Researcher: The site on YhbY, a ribosome assembly RNA-binding protein from Gemmatimonadota, mixes flexible, positively charged side chains with small nonpolar patches and exposed backbone. A binder must cover that surface while compensating for the water it displaces.

The target is: MTTSPTTGKERAQLRAEANRLTATVHVGHQGADDSAVRSLDDVLRTQELVKVSLSKNAETNPKELARQLAVSTRSEVVQVIGRTATFYRHNPKLKRKDGVRPRV

The starting 90-residue minibinder is: DEEEDEEEEELEEEFERALRWAERLYNILDRIDDLIWELERRNGNNEDFDRELKYLKKRRKYYYDLYTRVVRDVLRYEEEEERRRRRRRD

Modelled complex:
Amino acid sequence: MTTSPTTGKERAQLRAEANRLTATVHVGHQGADDSAVRSLDDVLRTQELVKVSLSKNAETNPKELARQLAVSTRSEVVQVIGRTATFYRHNPKLKRKDGVRPRV
Amino acid sequence: DEEEDEEEEELEEEFERALRWAERLYNILDRIDDLIWELERRNGNNEDFDRELKYLKKRRKYYYDLYTRVVRDVLRYEEEEERRRRRRRD
């Protein structure tokens, strides 16, 4: 139970937009450690939608790893396919041309 | 004017169908990924598990390729919708 701003249709649209992204953050075999959280948080400050690659050597299930990262960065998991995960965090300072369509 | 209204309605219907299809495919991929994860964790030299795993990975590739094509359509419809919205604003 979270105060997610995204509806089912909005989430589907964000998921489609994730297909355009290239992973810009890599999470190593140690998973959601402080370094990974900081890396993702830094990119989320300037981009509302961020794709992450997850190491094949991590022992944590990709979905659980994505959940841990989302909690730690106060973001939403939009998509997990294979070993990639995409995260969304609304940033009211960003303008529409930054490639994401916030509802607010 | 009636012609523009019909085009907008048709575009919206196509967009909604593509979105629905993309979500179905995503759910299929999500289930396949769960099954692959479970099989890989069983850590056996069981030939049946190996054969099942290869089958699941082949199906995953099929649905993933289909998913990416449908998502491309969704994104194209979104761009058309934005262009029409911008024209009305101007």

Modeller: Structures and outcomes here are all computed; no binder has been made or measured. Two binder helices meet the site, and each trial modifies the working design, the best so far.

Researcher: What do E16L, E23Q, Y26F and W37Y together do to binding?

Modeller: Predicted binding becomes much weaker. Binder positions 16 and 23 lose salt bridges to target K9 and R15, and position 37 loses target T60. F26 keeps its neighbours but lacks the hydroxyl for the hydrogen bond to target V80's backbone. No single loss can be blamed.

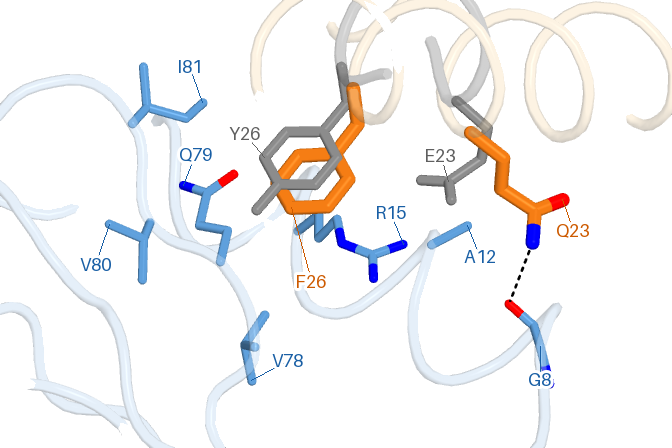
Y26F and E23Q near target A12, R15 and V80, with old side chains gray, new ones orange and target residues blue. In every panel, a dashed line is a polar contact in that particular model; the text goes by what most predictions agree on, which may be fewer bonds.

Researcher: Is the variant with E16Q, D30T, L75N and R89W an upgrade or a downgrade?

Modeller: Neither; a predicted sideways move, so it is not kept. Salt bridges to target K9 and K63 go, though T30 still touches K63. N75 leaves target E17 but hydrogen-bonds to target A16's backbone, perhaps compensating. Binder position 89 remains unengaged.

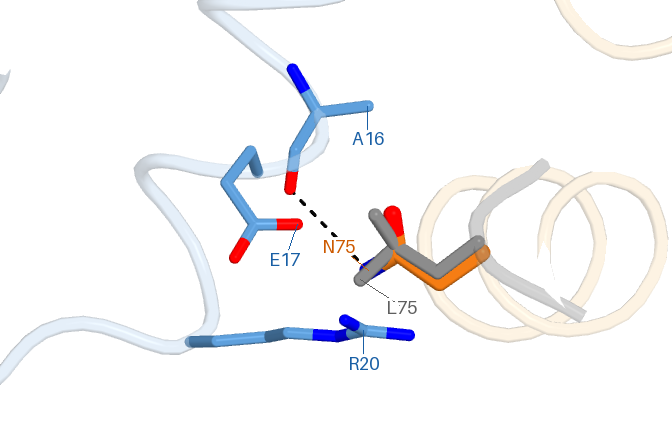
L75N beside target A16, E17 and R20.

Researcher: Does L75Y improve binding?

Modeller: No, modelled binding is worse. Tyrosine meets target A16, E17 and R20 just as leucine does, but binder E23 loses target A12 and R15. The larger ring may disturb how the other helix sits.

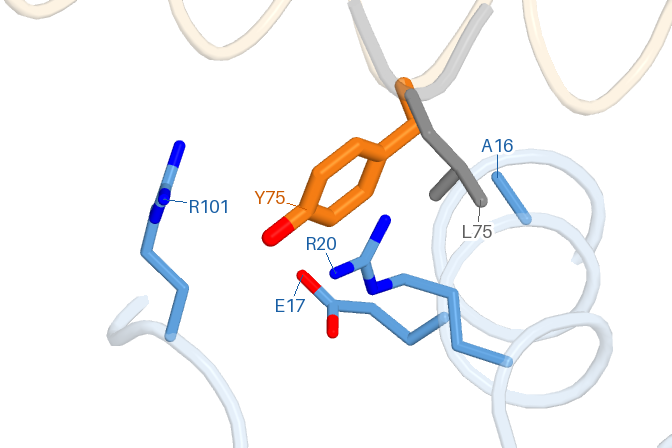
L75Y with target A16, E17 and R20.

Researcher: True or false: with L19M, R60L, Y64K and V74I, the binder falls behind the working design.

Modeller: True, it is predicted to bind less well. Binder position 19 keeps target A12 but loses K9 and Q13. Position 60 gives up a faint contact with target I81 and G82, and position 74 leaves target A16. K64 still meets target I81. Thinner coverage overall may explain the decline.

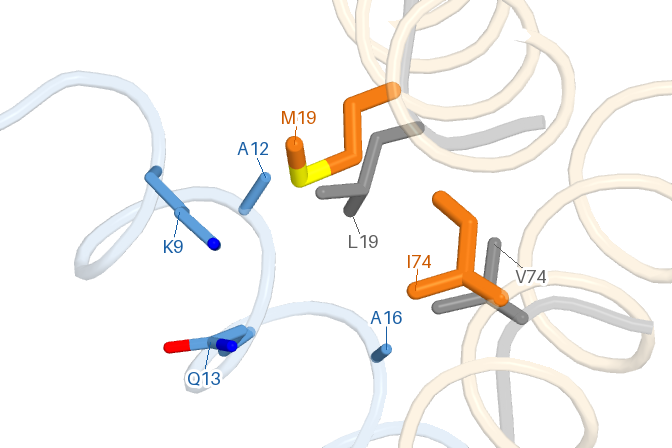
L19M and V74I near target K9, A12, Q13 and A16.

Researcher: What consequence does D30S have?

Modeller: Predicted binding becomes stronger, and D30S joins the working design. Aspartate's salt bridge with target K63 gives way to hydrogen bonding with that lysine, involving backbone as well as side chain. A small hydroxyl may fit more closely here, and it sheds water more easily than a carboxylate.

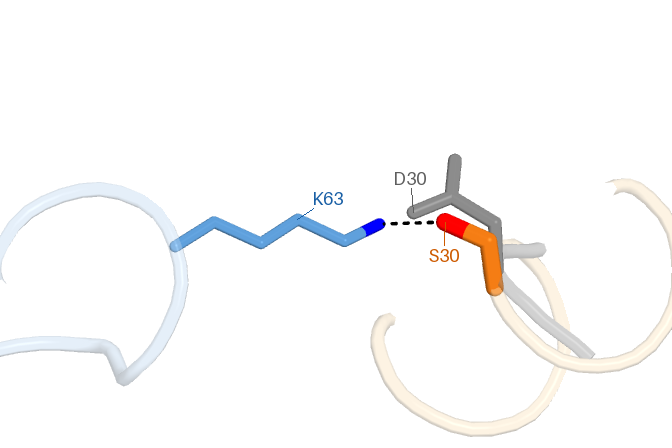
D30S beside target K63.

Researcher: Is E4L an upgrade or a downgrade?

Modeller: Neither, by prediction, so E4 stays. Neither residue makes lasting contact with the target from this end of the first helix.

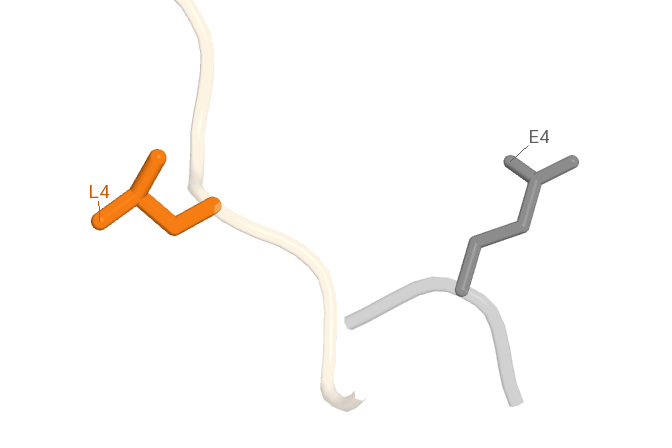
E4L, with the old binder overlaid on the new pose and no target residue near enough to draw.

Researcher: Does R72E improve binding?

Modeller: No, its computed effect is roughly neutral, and it is not adopted. An unengaged arginine becomes a glutamate paired with target R20, but binder E23 loses packing against target R15, and binder Y67 its hydrogen bond to target N19. These effects may cancel.

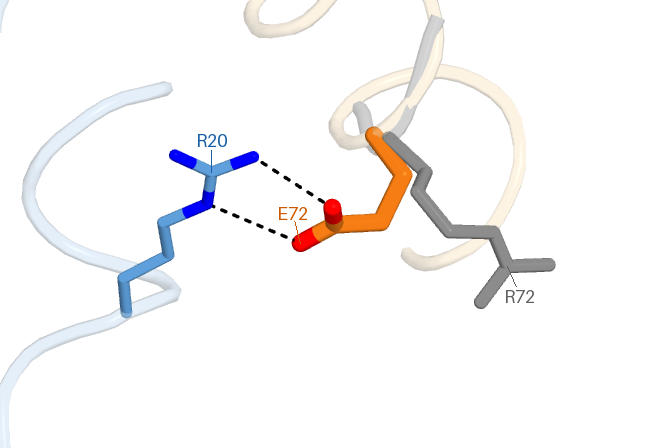
R72E beside target R20.

Researcher: True or false: L19H leaves the binder weaker than the working design.

Modeller: True, predicted binding falls. Leucine rests against target A12 and Q13, whereas histidine meets target G8 in a shifted pose. Binder F15, E16 and E23 also lose contacts, suggesting that the polar ring unsettles the first helix.

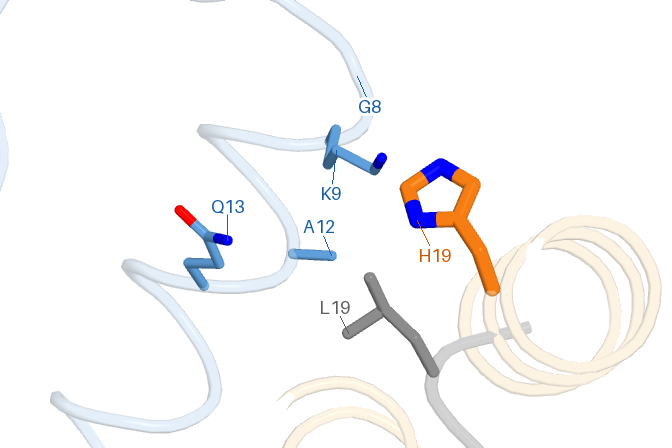
L19H among target G8, K9, A12 and Q13.

Researcher: What does V74P do to binding?

Modeller: It is expected to become far weaker. Valine touches target A16, while the proline variant cannot be placed reliably on the target. Proline lacks the backbone hydrogen that a helix needs, so it probably distorts the binder's second helix.

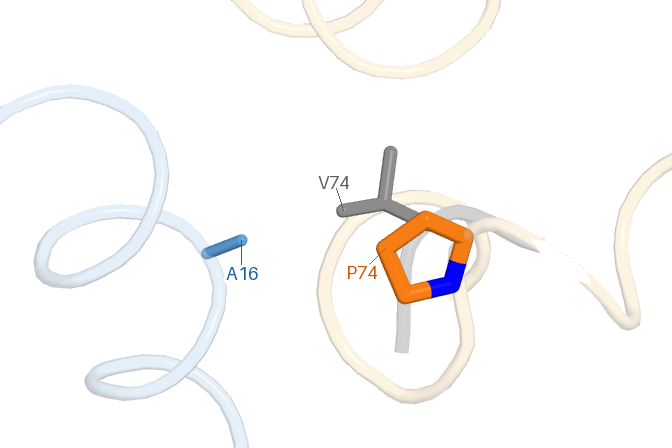
V74P near target A16, with the variant overlaid on the earlier design's pose.

Researcher: Is R85N a step up or down?

Modeller: Neither; predicted binding is about level, so R85 stays. This position, late in the second helix, has no lasting target partner with either residue.

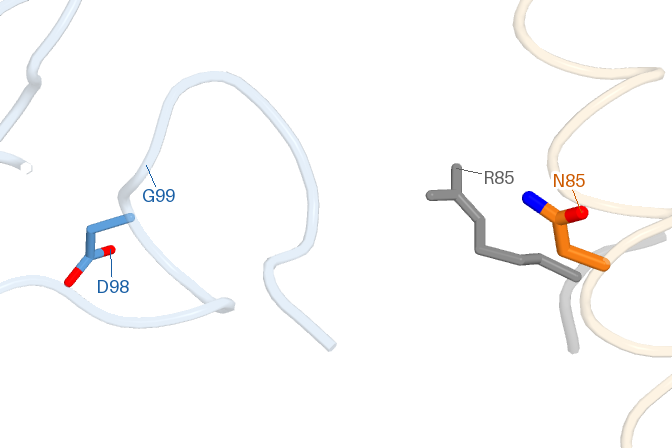
R85N with target D98 and G99.

Researcher: Does Y26D improve binding?

Modeller: No, it makes modelled binding far worse. Aspartate gains a salt bridge to target R15 and a hydrogen bond to target Q79, but loses target I81 and the bond to V80's backbone. Binder E23 also loses R15, so the new charge pair may merely replace an old one while sacrificing the ring.

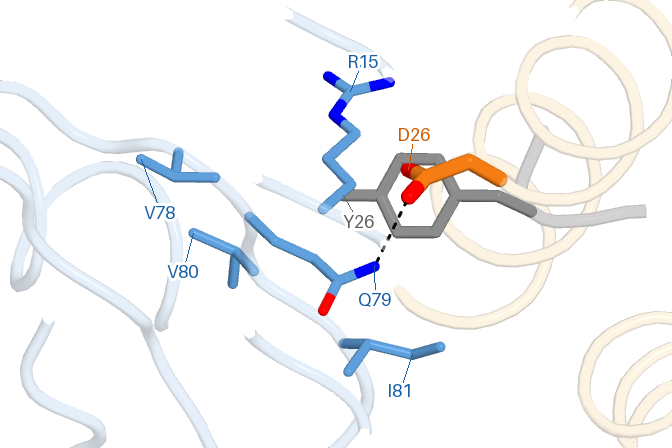
Y26D beside target R15, Q79, V80 and I81.

Researcher: True or false: with Y26L, D34Y, Y67A and L75E, binding no longer matches the working design.

Modeller: True, by a wide predicted margin, and no dependable pose emerges. The trial replaces two rings bordering target I81, an acid paired with target K63 and a leucine beside target A16. Their separate costs cannot be told apart.

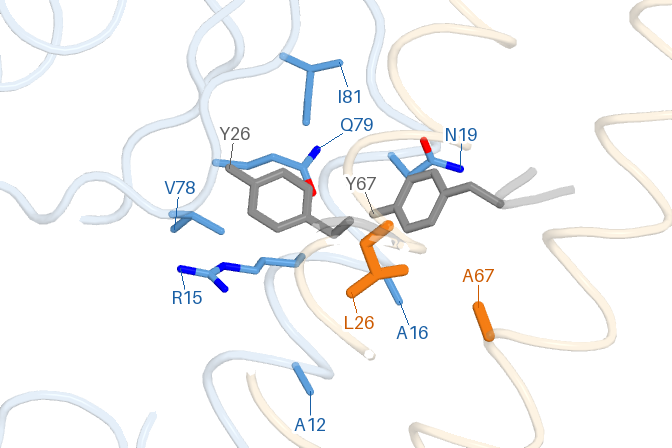
Y26L and Y67A near target R15, N19, Q79 and I81.

Researcher: What consequence does L75Y have now that the binder carries S30?

Modeller: Predicted binding becomes much weaker. Tyrosine gains a hydrogen bond to target R20 but leaves target A16, while binder E12 and E23 lose contacts. As before, the bulk seems to be felt on the other helix.

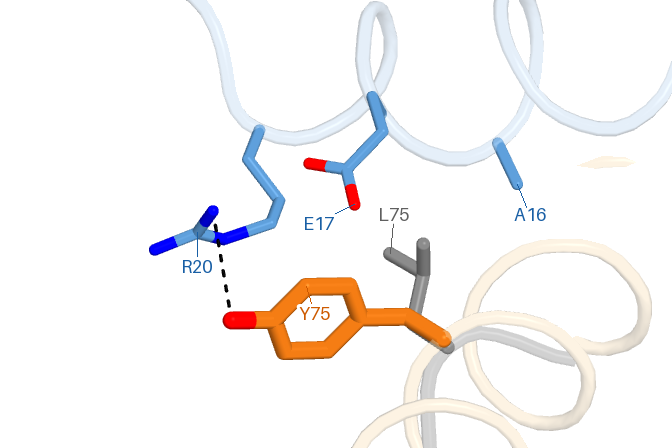
L75Y beside target A16, E17 and R20.

Researcher: Are Y26R, S30D, Y67F and E82V together an upgrade or a downgrade?

Modeller: A predicted downgrade. R26 brings positive charge near target R15 and loses target V80 and I81. D30 reverts to its salt bridge with target K63. F67 retains ring contacts but drops hydrogen bonds to target N19 and Q79, while binder position 82 stays unengaged. Several of these could contribute.

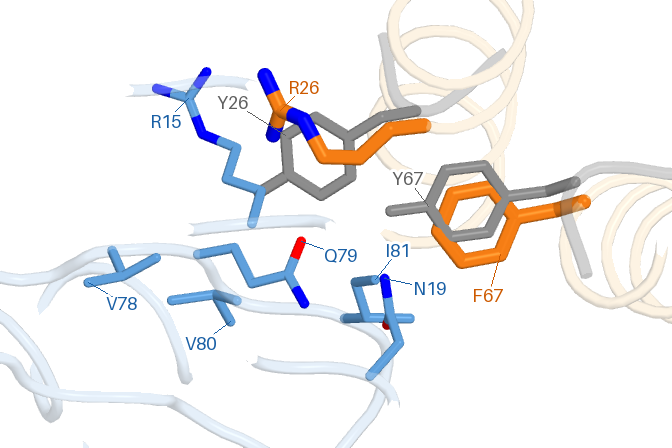
Y26R and Y67F near target R15, N19, Q79 and I81.

Researcher: Do E16D, L19M, E79G and R85T improve binding?

Modeller: No, computed binding worsens. D16 preserves the bridge to target K9, M19 keeps target A12 and Q13 while adding K9, and position 85 stays unengaged. G79 loses the bridge to target R20 and may loosen its helix. Binder E23 and Y67 also lose packing, so the cause is unresolved.

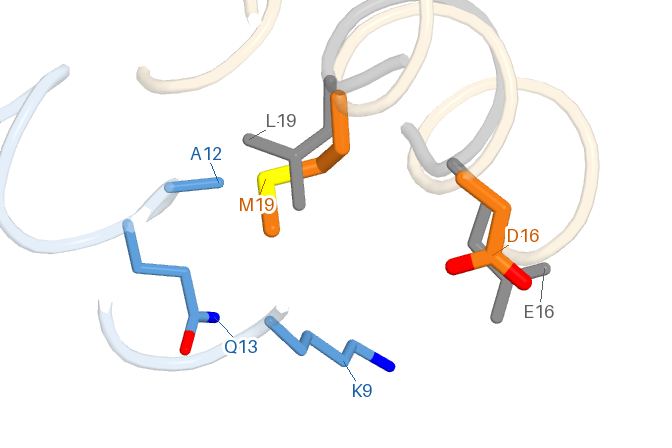
L19M and E16D near target K9, A12 and Q13.

Researcher: True or false: with R60K, T68V, V71G and R72E, the binder trails the working design.

Modeller: False; it is predicted to bind better, and all four changes carry forward. V68 newly meets target N19, which position 71 vacates as glycine only grazes target A16. E72 pairs with target R20, and position 60 remains marginal. Binder V74 and E78 gain packing against target Q13, though binder F15 loses it and both bridges to target K9 go. Perhaps glycine lets the helix settle differently, but only R72E has a trial of its own, where it is neutral.

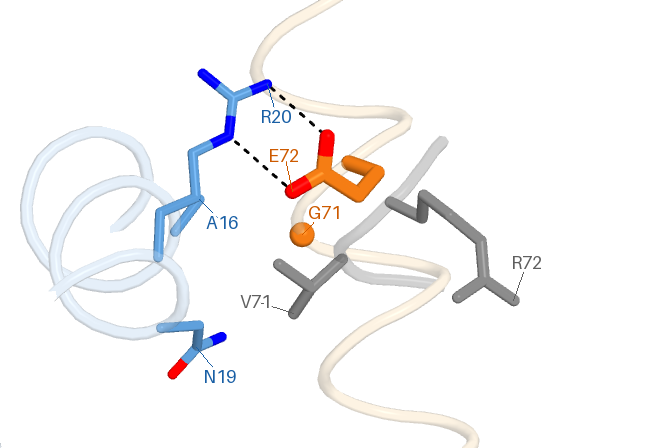
V71G and R72E near target A16, N19 and R20.

Researcher: What does A22M do to binding?

Modeller: Predicted binding is essentially unchanged, so A22 stays. Unlike alanine, methionine reaches target A12, R15 and A16. Binder E23 gains a bridge to target R15, while binder E78 loses packing against target Q13. The contacts do not explain the lack of benefit.

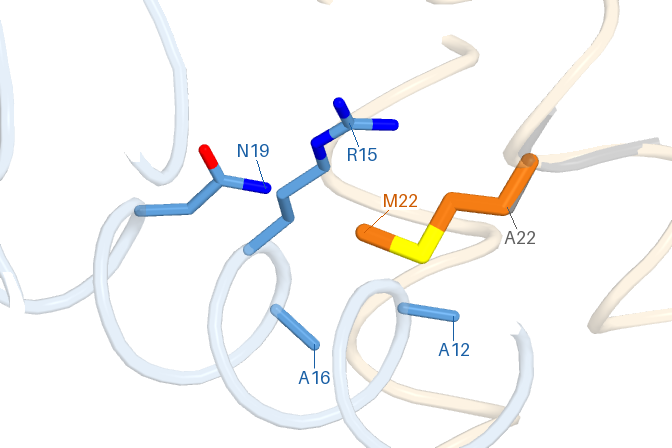
A22M among target A12, R15, A16 and N19.

Researcher: Which design is best overall?

Modeller: The one carrying D30S, R60K, T68V, V71G and R72E. It is predicted to bind far better than the start, with a confidently modelled interface.

Its sequence is: DEEEDEEEEELEEEFERALRWAERLYNILSRIDDLIWELERRNGNNEDFDRELKYLKKRKKYYYDLYVRVGEDVLRYEEEEERRRRRRRD

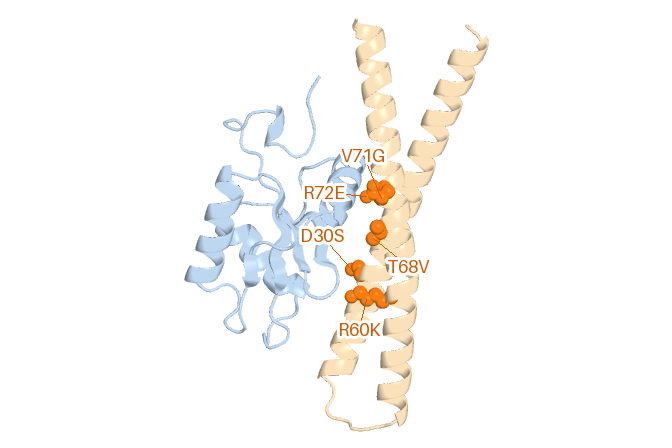
The final complex, with the target pale blue, the binder pale orange and side chains that differ from the start as orange spheres.

Researcher: What does this target want from a binder?

Modeller: On the first helix, the predictions favor tyrosine at 26, its ring against target R15, Q79 and I81 and its hydroxyl at V80's backbone. They prefer serine to aspartate at 30, beside target K63. The best design also keeps L19 against target K9, D33 at target G82's backbone, D34 paired with target K63, and W37 across target T60 to P62, though no trial isolates those last three.

On the second helix, they favor leucine at 75 across target A16, E17 and R20, and K60, V68, G71 and E72 as a set. Binder Y64 and Y67 cover target I81, while V74 meets target A12 and Q13.

They disfavor replacing binder Y26, histidine at 19, proline at 74 and tyrosine at 75. An added salt bridge or extra contact does not by itself ensure better predicted binding, so weigh each against what the rest of the interface gives up.